# Nanobody variants against the AbiEi antitoxin C-terminal domain-containing protein from Agrococcus

Target sequence, possibly a single domain of the protein: MLSIAERSAMRLDGDLVDLADSARHVDRLVSPADRLRSLRLPLAPVHIVSGLAAAWIHGAAPLPRTIDVATLRHRRADVPAGCRALIRRIALDTCLVVDGVRVTSPRRTAVDLLADDPYDEVARAAIRLLVDDVREVRWAIPGSGRSRIERSIARLDALALPPISRP

Starting nanobody (VHH) sequence: QVQLQESGGGLVQAGGSLRLSCAASGSINSNTNFGWYRQAPGKEREFVAGILGDGDTDYADSVKGRFTISRDNDTVYLQMNSLKPEDTAVYYCAANAQSPYDPDYFYEYWGQGTQVTVSS

The site centres on target Trp139, a helix residue surrounded by binder framework and CDR side chains. Target Arg135 and Arg138 face CDR2, while CDR3 reaches the target loops at Arg89 to Thr94 and Pro142 to Ser144. Numbering runs sequentially along each chain and follows no antibody scheme.

All structures and binding effects here are a prediction model's plausible guesses, and none is measured. Each variant is built on and compared with the parent sequence, meaning the best design up to that point.

## p.Asp56Trp/p.Asn96Phe/p.Tyr105Gln

In CDR2, Asp56 forms a salt bridge with target Arg138. In CDR3, Asn96 touches target Trp139 and hydrogen-bonds to the Ala140 backbone, while Tyr105 lies along target Arg89, Ile90 and Ala91. The variant is predicted to bind far more weakly. It has no reliable modelled placement, and no single change can be blamed.

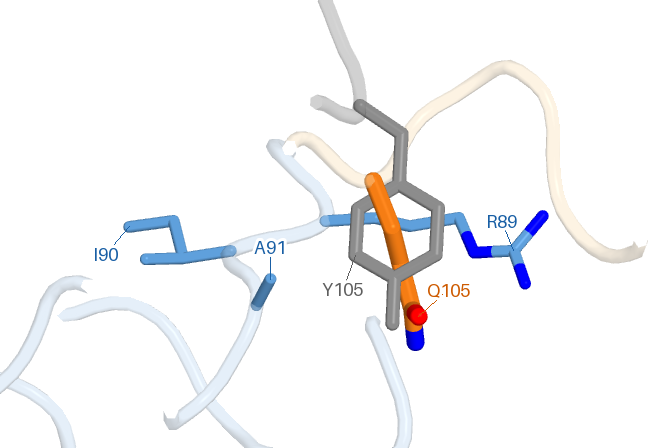
p.Tyr105Gln is overlaid on the parent's pose near target Arg89, Ile90 and Ala91, with the old side chain gray, the new one orange and the target blue. Dashes in these pictures mark polar contacts in a single prediction; the text follows the consensus of the predictions, so the two can differ.

## p.Phe34Gln

Phe34 in CDR1 only grazes target Trp139. Glutamine here comes out behind in the prediction. It makes no lasting target contact, and binder Asp56 loses its salt bridge to target Arg138. The phenylalanine may matter indirectly, by supporting the nanobody's fold.

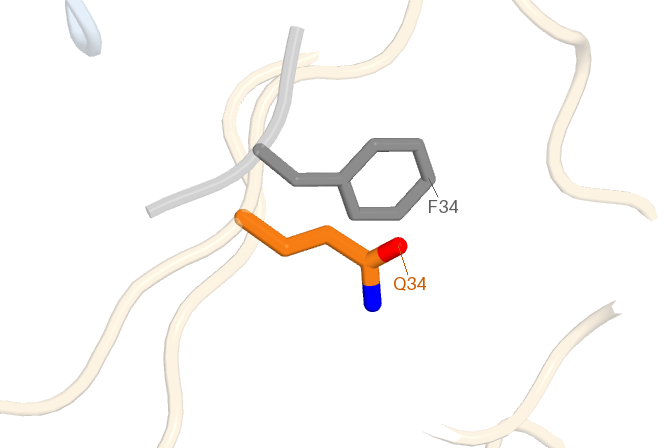
p.Phe34Gln is shown with no target residue near enough to draw.

## p.Gln98Glu

Gln98 in CDR3 rests against target Pro142 and hydrogen-bonds to Ser144. Predicted binding is essentially unchanged, and the parent sequence stays. Glutamate keeps the same contacts, probably because it has a similar shape and also accepts hydrogen bonds.

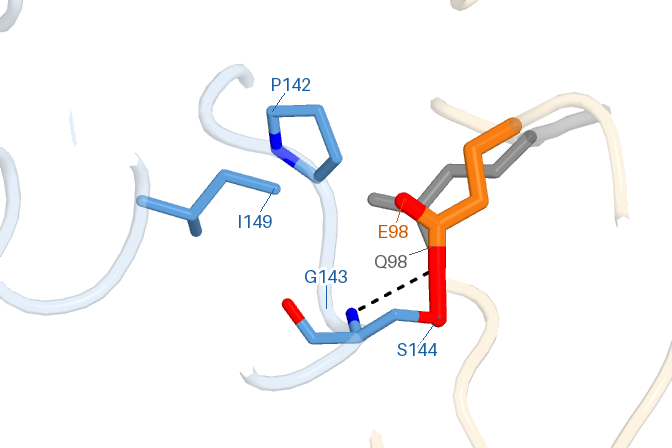
p.Gln98Glu appears near target Pro142, Gly143 and Ser144, with the parent overlaid on the new pose.

## p.Ala95Phe/p.Pro103Arg/p.Tyr105Val

Within CDR3, Ala95 brushes target Trp139, Pro103 lightly touches target Pro142 and Gly145, and Tyr105 covers target Arg89 to Ala91. The result is a large predicted loss, with no dependable pose. Crowding, a looser loop or the missing ring could each contribute.

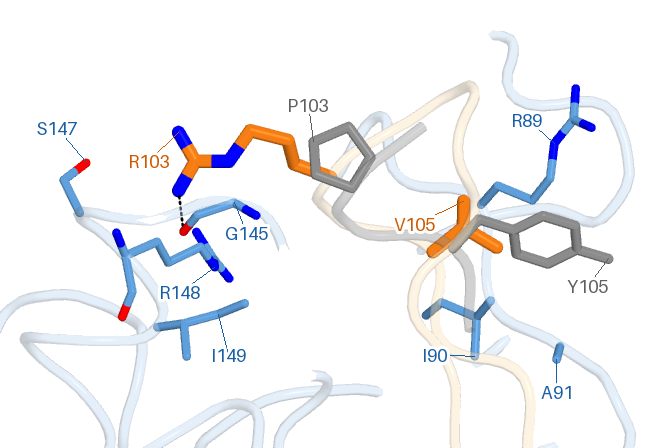
p.Tyr105Val and p.Pro103Arg are shown with target Arg89, Ile90, Ala91, Gly145 and Arg148.

## p.Asp58Glu/p.Ser99Asp/p.Phe106Tyr

Asp58 in CDR2 touches target Arg135. In CDR3, Ser99 has no stable partner, and Phe106 sits against target Arg108, Val111 and Pro142. This variant outperforms the parent sequence in silico and replaces it.

Glu58 still touches target Arg135, Asp99 remains unpaired, and Tyr106 retains only target Pro142. Binder Asp102 gains a salt bridge to target Arg89, while binder Asp56 and Asp104 lose theirs to target Arg138 and Arg148. These contacts do not readily explain the gain, and no change can be credited alone.

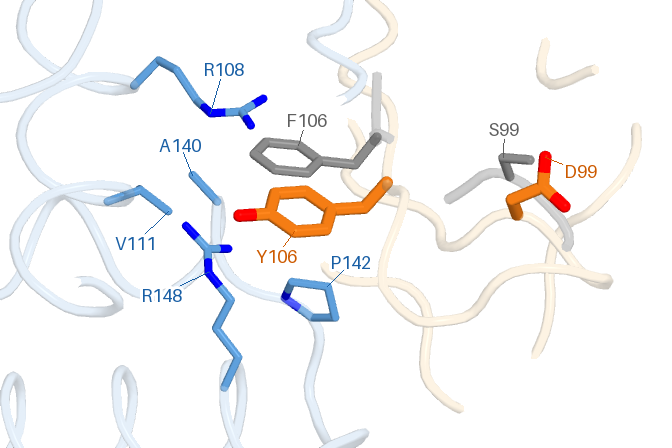
p.Phe106Tyr and p.Ser99Asp are shown with target Arg108, Val111, Pro142 and Arg148.

## p.Tyr106Leu

Binder Tyr106 leans on target Pro142. Leucine is predicted to diminish binding sharply. It still reaches that proline, but binder Gln98 loses its hydrogen bond to the target Ser144 backbone. A flat aromatic ring may brace CDR3 in a way that a branched side chain cannot.

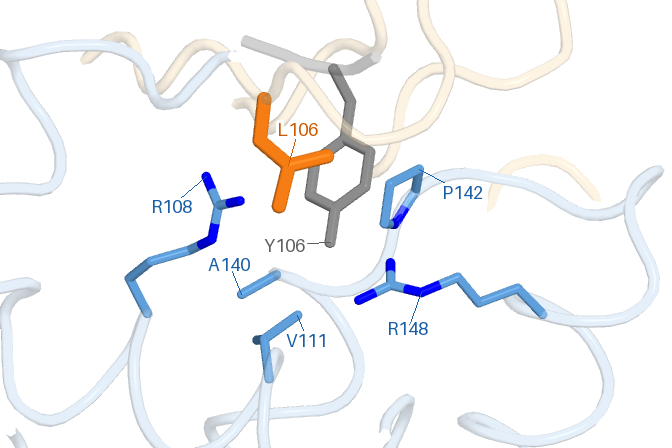
p.Tyr106Leu is shown among target Arg108, Val111 and Pro142.

## p.Gly35Arg/p.Gln98Asn/p.Asp102Phe

Gly35 in CDR1 lies just within reach of target Trp139. In CDR3, Gln98 contacts target Pro142 and the Ser144 backbone, and Asp102 pairs with target Arg89. The variant falls far behind in the prediction and cannot be placed reliably. Arginine may crowd the target tryptophan, although the changes are not separated.

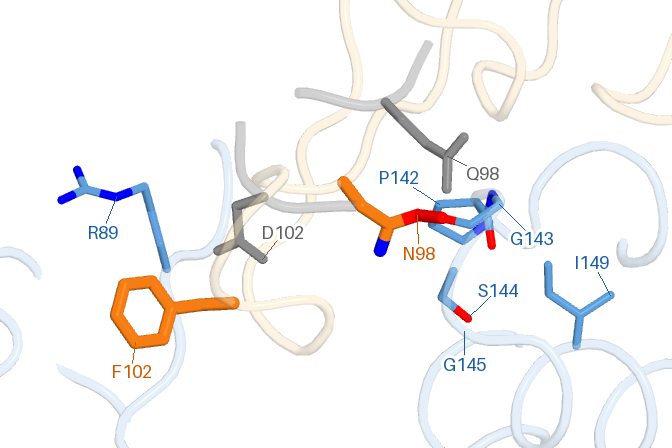
p.Gln98Asn and p.Asp102Phe are shown with target Arg89 and Pro142 to Gly145.

## p.Gly35Trp/p.Ala95Ile/p.Gln98Trp

Binder Gly35 and Ala95 both skim target Trp139, while Gln98 meets target Pro142 and Ser144. Enlarging all three gives a large predicted loss and leaves the pose uncertain. As in the preceding variant, a bulky residue replaces Gly35, which suggests limited room there without proving it.

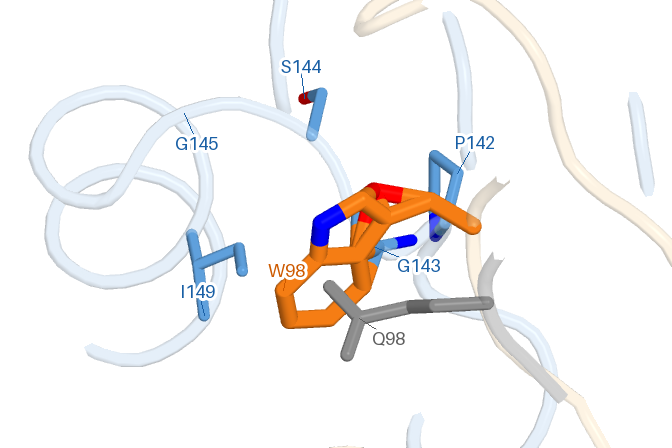
p.Gln98Trp is shown beside target Pro142 to Gly145 and Ile149.

## p.Asn96Gly/p.Tyr105Ala/p.Tyr106Lys

In CDR3, Asn96 contacts target Trp139 and Ala140, Tyr105 contacts target Arg89 and Ile90, and Tyr106 contacts target Pro142. The variant underperforms badly in silico, with no trustworthy pose. Plausible causes include losing two aromatic rings and bringing lysine to an arginine-rich surface.

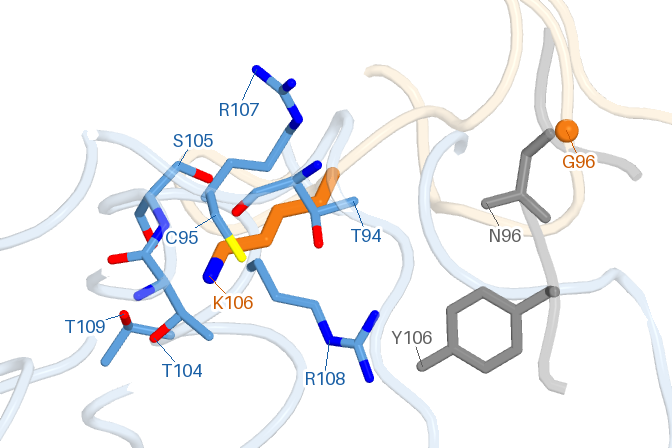
p.Tyr106Lys and p.Asn96Gly are overlaid on the parent's pose, with target Thr94, Arg107 and Arg108.

## p.Gln98Ser

Binder Gln98 touches target Pro142 and hydrogen-bonds to the Ser144 backbone. Serine comes out about level in the prediction and is not adopted here. It only grazes target Pro142, and binder Glu58 and Trp110 lose contact with target Arg135 and Trp139, respectively. Those contacts appear to be dispensable in this setting.

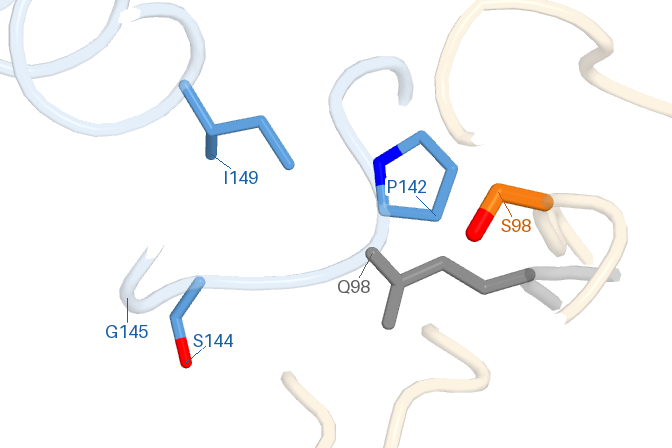
p.Gln98Ser is shown near target Pro142, Ser144 and Gly145.

## p.Phe34Leu/p.Leu52Asn/p.Asp102Leu

Binder Phe34 has marginal contact with target Trp139, Leu52 in CDR2 lies against target Arg138 and Trp139, and Asp102 pairs with target Arg89. Binding is predicted to be much weaker. Without a credible pose, effects on the fold cannot be told apart from lost interface contacts.

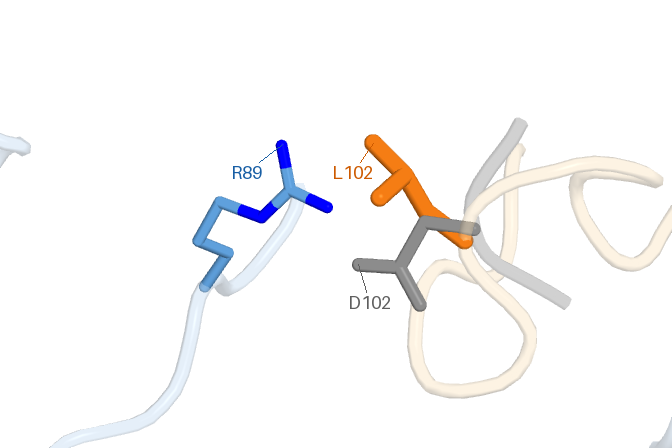
p.Asp102Leu is overlaid on the parent's pose beside target Arg89.

## p.Leu52Arg

Binder Leu52 offers a nonpolar surface to target Arg138 and Trp139. Arginine is predicted to boost binding and joins the parent sequence.

Arg52 lies against target Arg138 and Ile141 and hydrogen-bonds to the backbones of both, as well as that of Pro142. Framework Tyr37 gains a hydrogen bond to target Glu136, and binder Asp56 touches target Arg138, while binder Pro103 and Glu108 lose contact with target Arg146 and Thr94. Arginine probably suits this positively charged area because its long side chain reaches backbone carbonyls, to which leucine's cannot donate hydrogen bonds.

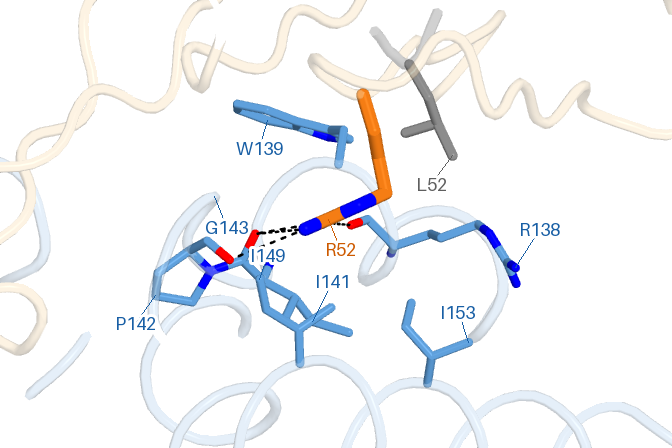
p.Leu52Arg is shown with target Arg138, Trp139, Ile141 and Pro142.

## p.Tyr105Phe

Binder Tyr105 lies across target Arg89, Ile90 and Ala91. Removing its hydroxyl makes little predicted difference, so tyrosine stays. Phenylalanine keeps the same partners, suggesting that the ring does the work.

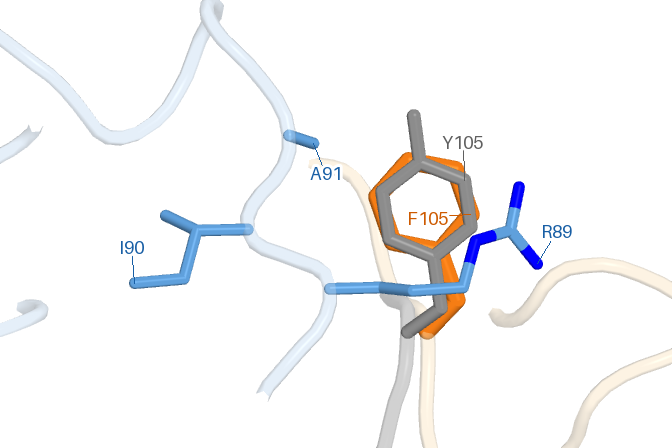
p.Tyr105Phe is shown against target Arg89, Ile90 and Ala91.

## p.Ala95Ile/p.Gln98Ile/p.Asp102Tyr

Binder Ala95 brushes target Trp139, Gln98 now touches target Pro142 and hydrogen-bonds to the Gly143 backbone, and Asp102 pairs with target Arg89. In silico the variant roughly matches the parent sequence, which is retained.

Ile95 remains peripheral, Ile98 lies along target Pro142 to Ser144, and Tyr102 rests on target Arg89. Binder Asp104 loses a salt bridge to target Arg148. Added nonpolar contact may offset the lost polar bonds. Tolerance of Ile95 also points to the tryptophans as the likelier problem in p.Gly35Trp/p.Ala95Ile/p.Gln98Trp.

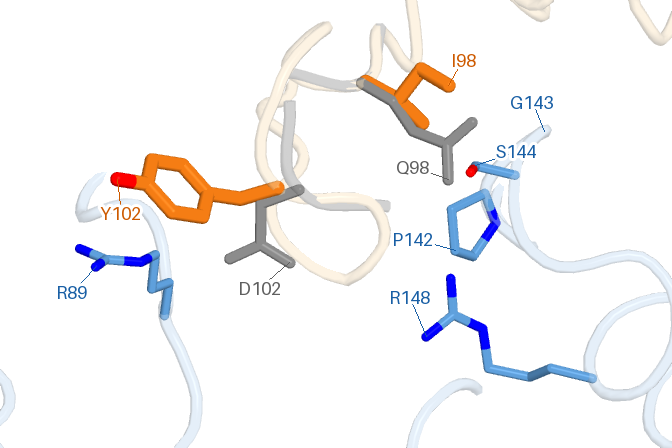
p.Gln98Ile and p.Asp102Tyr are shown with target Arg89, Pro142 to Ser144 and Arg148.

## p.Glu58Asp/p.Gln98Ser/p.Tyr107His

Binder Glu58 touches target Arg135, Gln98 meets target Pro142 and Gly143, and Tyr107 in CDR3 sits against target Ala91 and Asp93. The variant comes out ahead in the prediction, and all three changes carry forward.

The restored Asp58 adds a salt bridge to target Arg138. Ser98 hydrogen-bonds to target Gly143 and Ser144, and His107 adds a hydrogen bond to target Asp93. Framework Phe47 gains contact with target Arg135, while binder Asp56 stops resting against target Arg138. The new polar bonds may explain the gain, but their shares are unknown, and Ser98 alone is neutral in an earlier parent sequence.

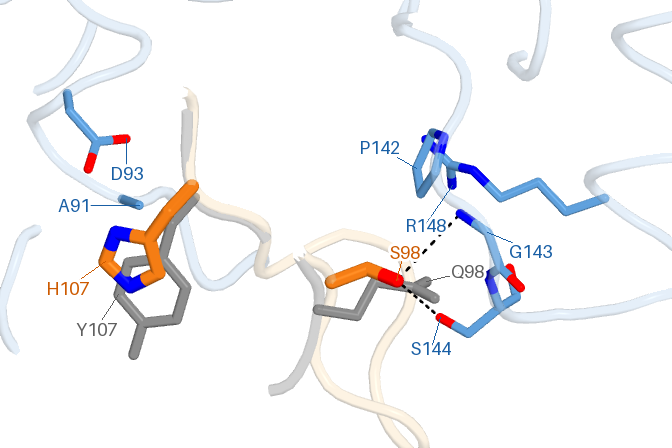
p.Gln98Ser and p.Tyr107His are shown with target Ala91, Asp93 and Pro142 to Ser144.

## p.Asn96Val

Binder Asn96 touches target Trp139 and Ala140 and hydrogen-bonds to the latter's backbone. Predicted binding holds about steady with valine, and asparagine is kept. Val96 touches both residues without the hydrogen bond. Binder Phe47 loses contact with target Arg135, and Ser98 loses its bond to the target Ser144 backbone. A compact fit may matter more than polarity here.

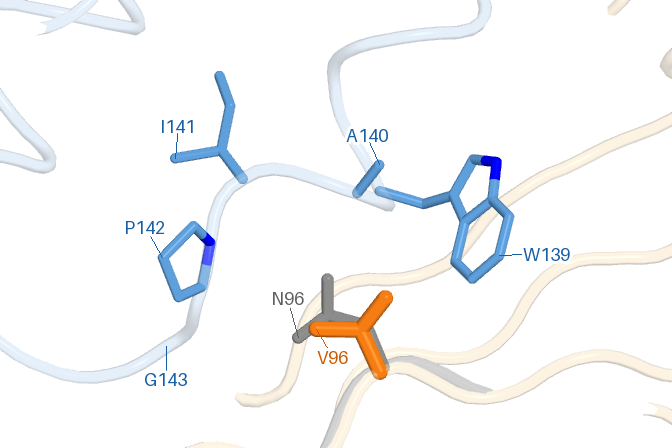
p.Asn96Val is shown beside target Trp139 to Gly143.

## The resulting design

The best design carries p.Leu52Arg/p.Gln98Ser/p.Ser99Asp/p.Phe106Tyr/p.Tyr107His. It is predicted to bind far more tightly than the starting nanobody, and its interface is modelled with confidence.

Final sequence: QVQLQESGGGLVQAGGSLRLSCAASGSINSNTNFGWYRQAPGKEREFVAGIRGDGDTDYADSVKGRFTISRDNDTVYLQMNSLKPEDTAVYYCAANASDPYDPDYYHEYWGQGTQVTVSS

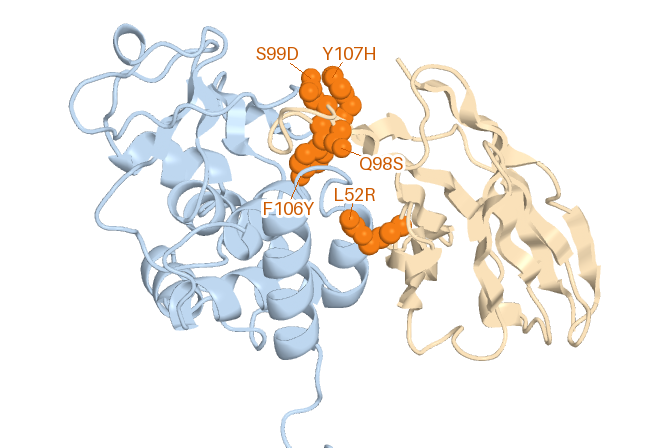
The whole complex shows the target in pale blue and the binder in pale orange, with side chains that differ from the start as orange spheres.

## What the predictions favor against this target

The predictions favor enclosing target Trp139 with binder Asn33, Tyr37, Phe47, Ala94 and a compact residue at 96, either asparagine or valine. Beside them, binder Arg52 donates hydrogen bonds to the target backbone and is the only change to give a predicted gain on its own.

Acidic binder residues meet the surrounding target arginines in the final model: Asp56 and Asp58 with Arg138, Asp61 with Arg135, Asp99 and Asp102 with Arg89, Asp104 with Arg88 and Arg148, and Glu108 with Arg107. Several of these bridges come and go between variants, so not all appear essential.

In CDR3, the predictions favor aromatic rings at 105 and 106, with tyrosine or phenylalanine serving about equally at 105. His107 offers a hydrogen bond to target Asp93, and position 98 accommodates glutamine, glutamate, serine or isoleucine.

The clearest binder changes to avoid are leucine at 106 and glutamine at 34. Bulky residues at 35 and non-aromatic ones at 105 also look unfavorable, although that evidence comes only from combined changes.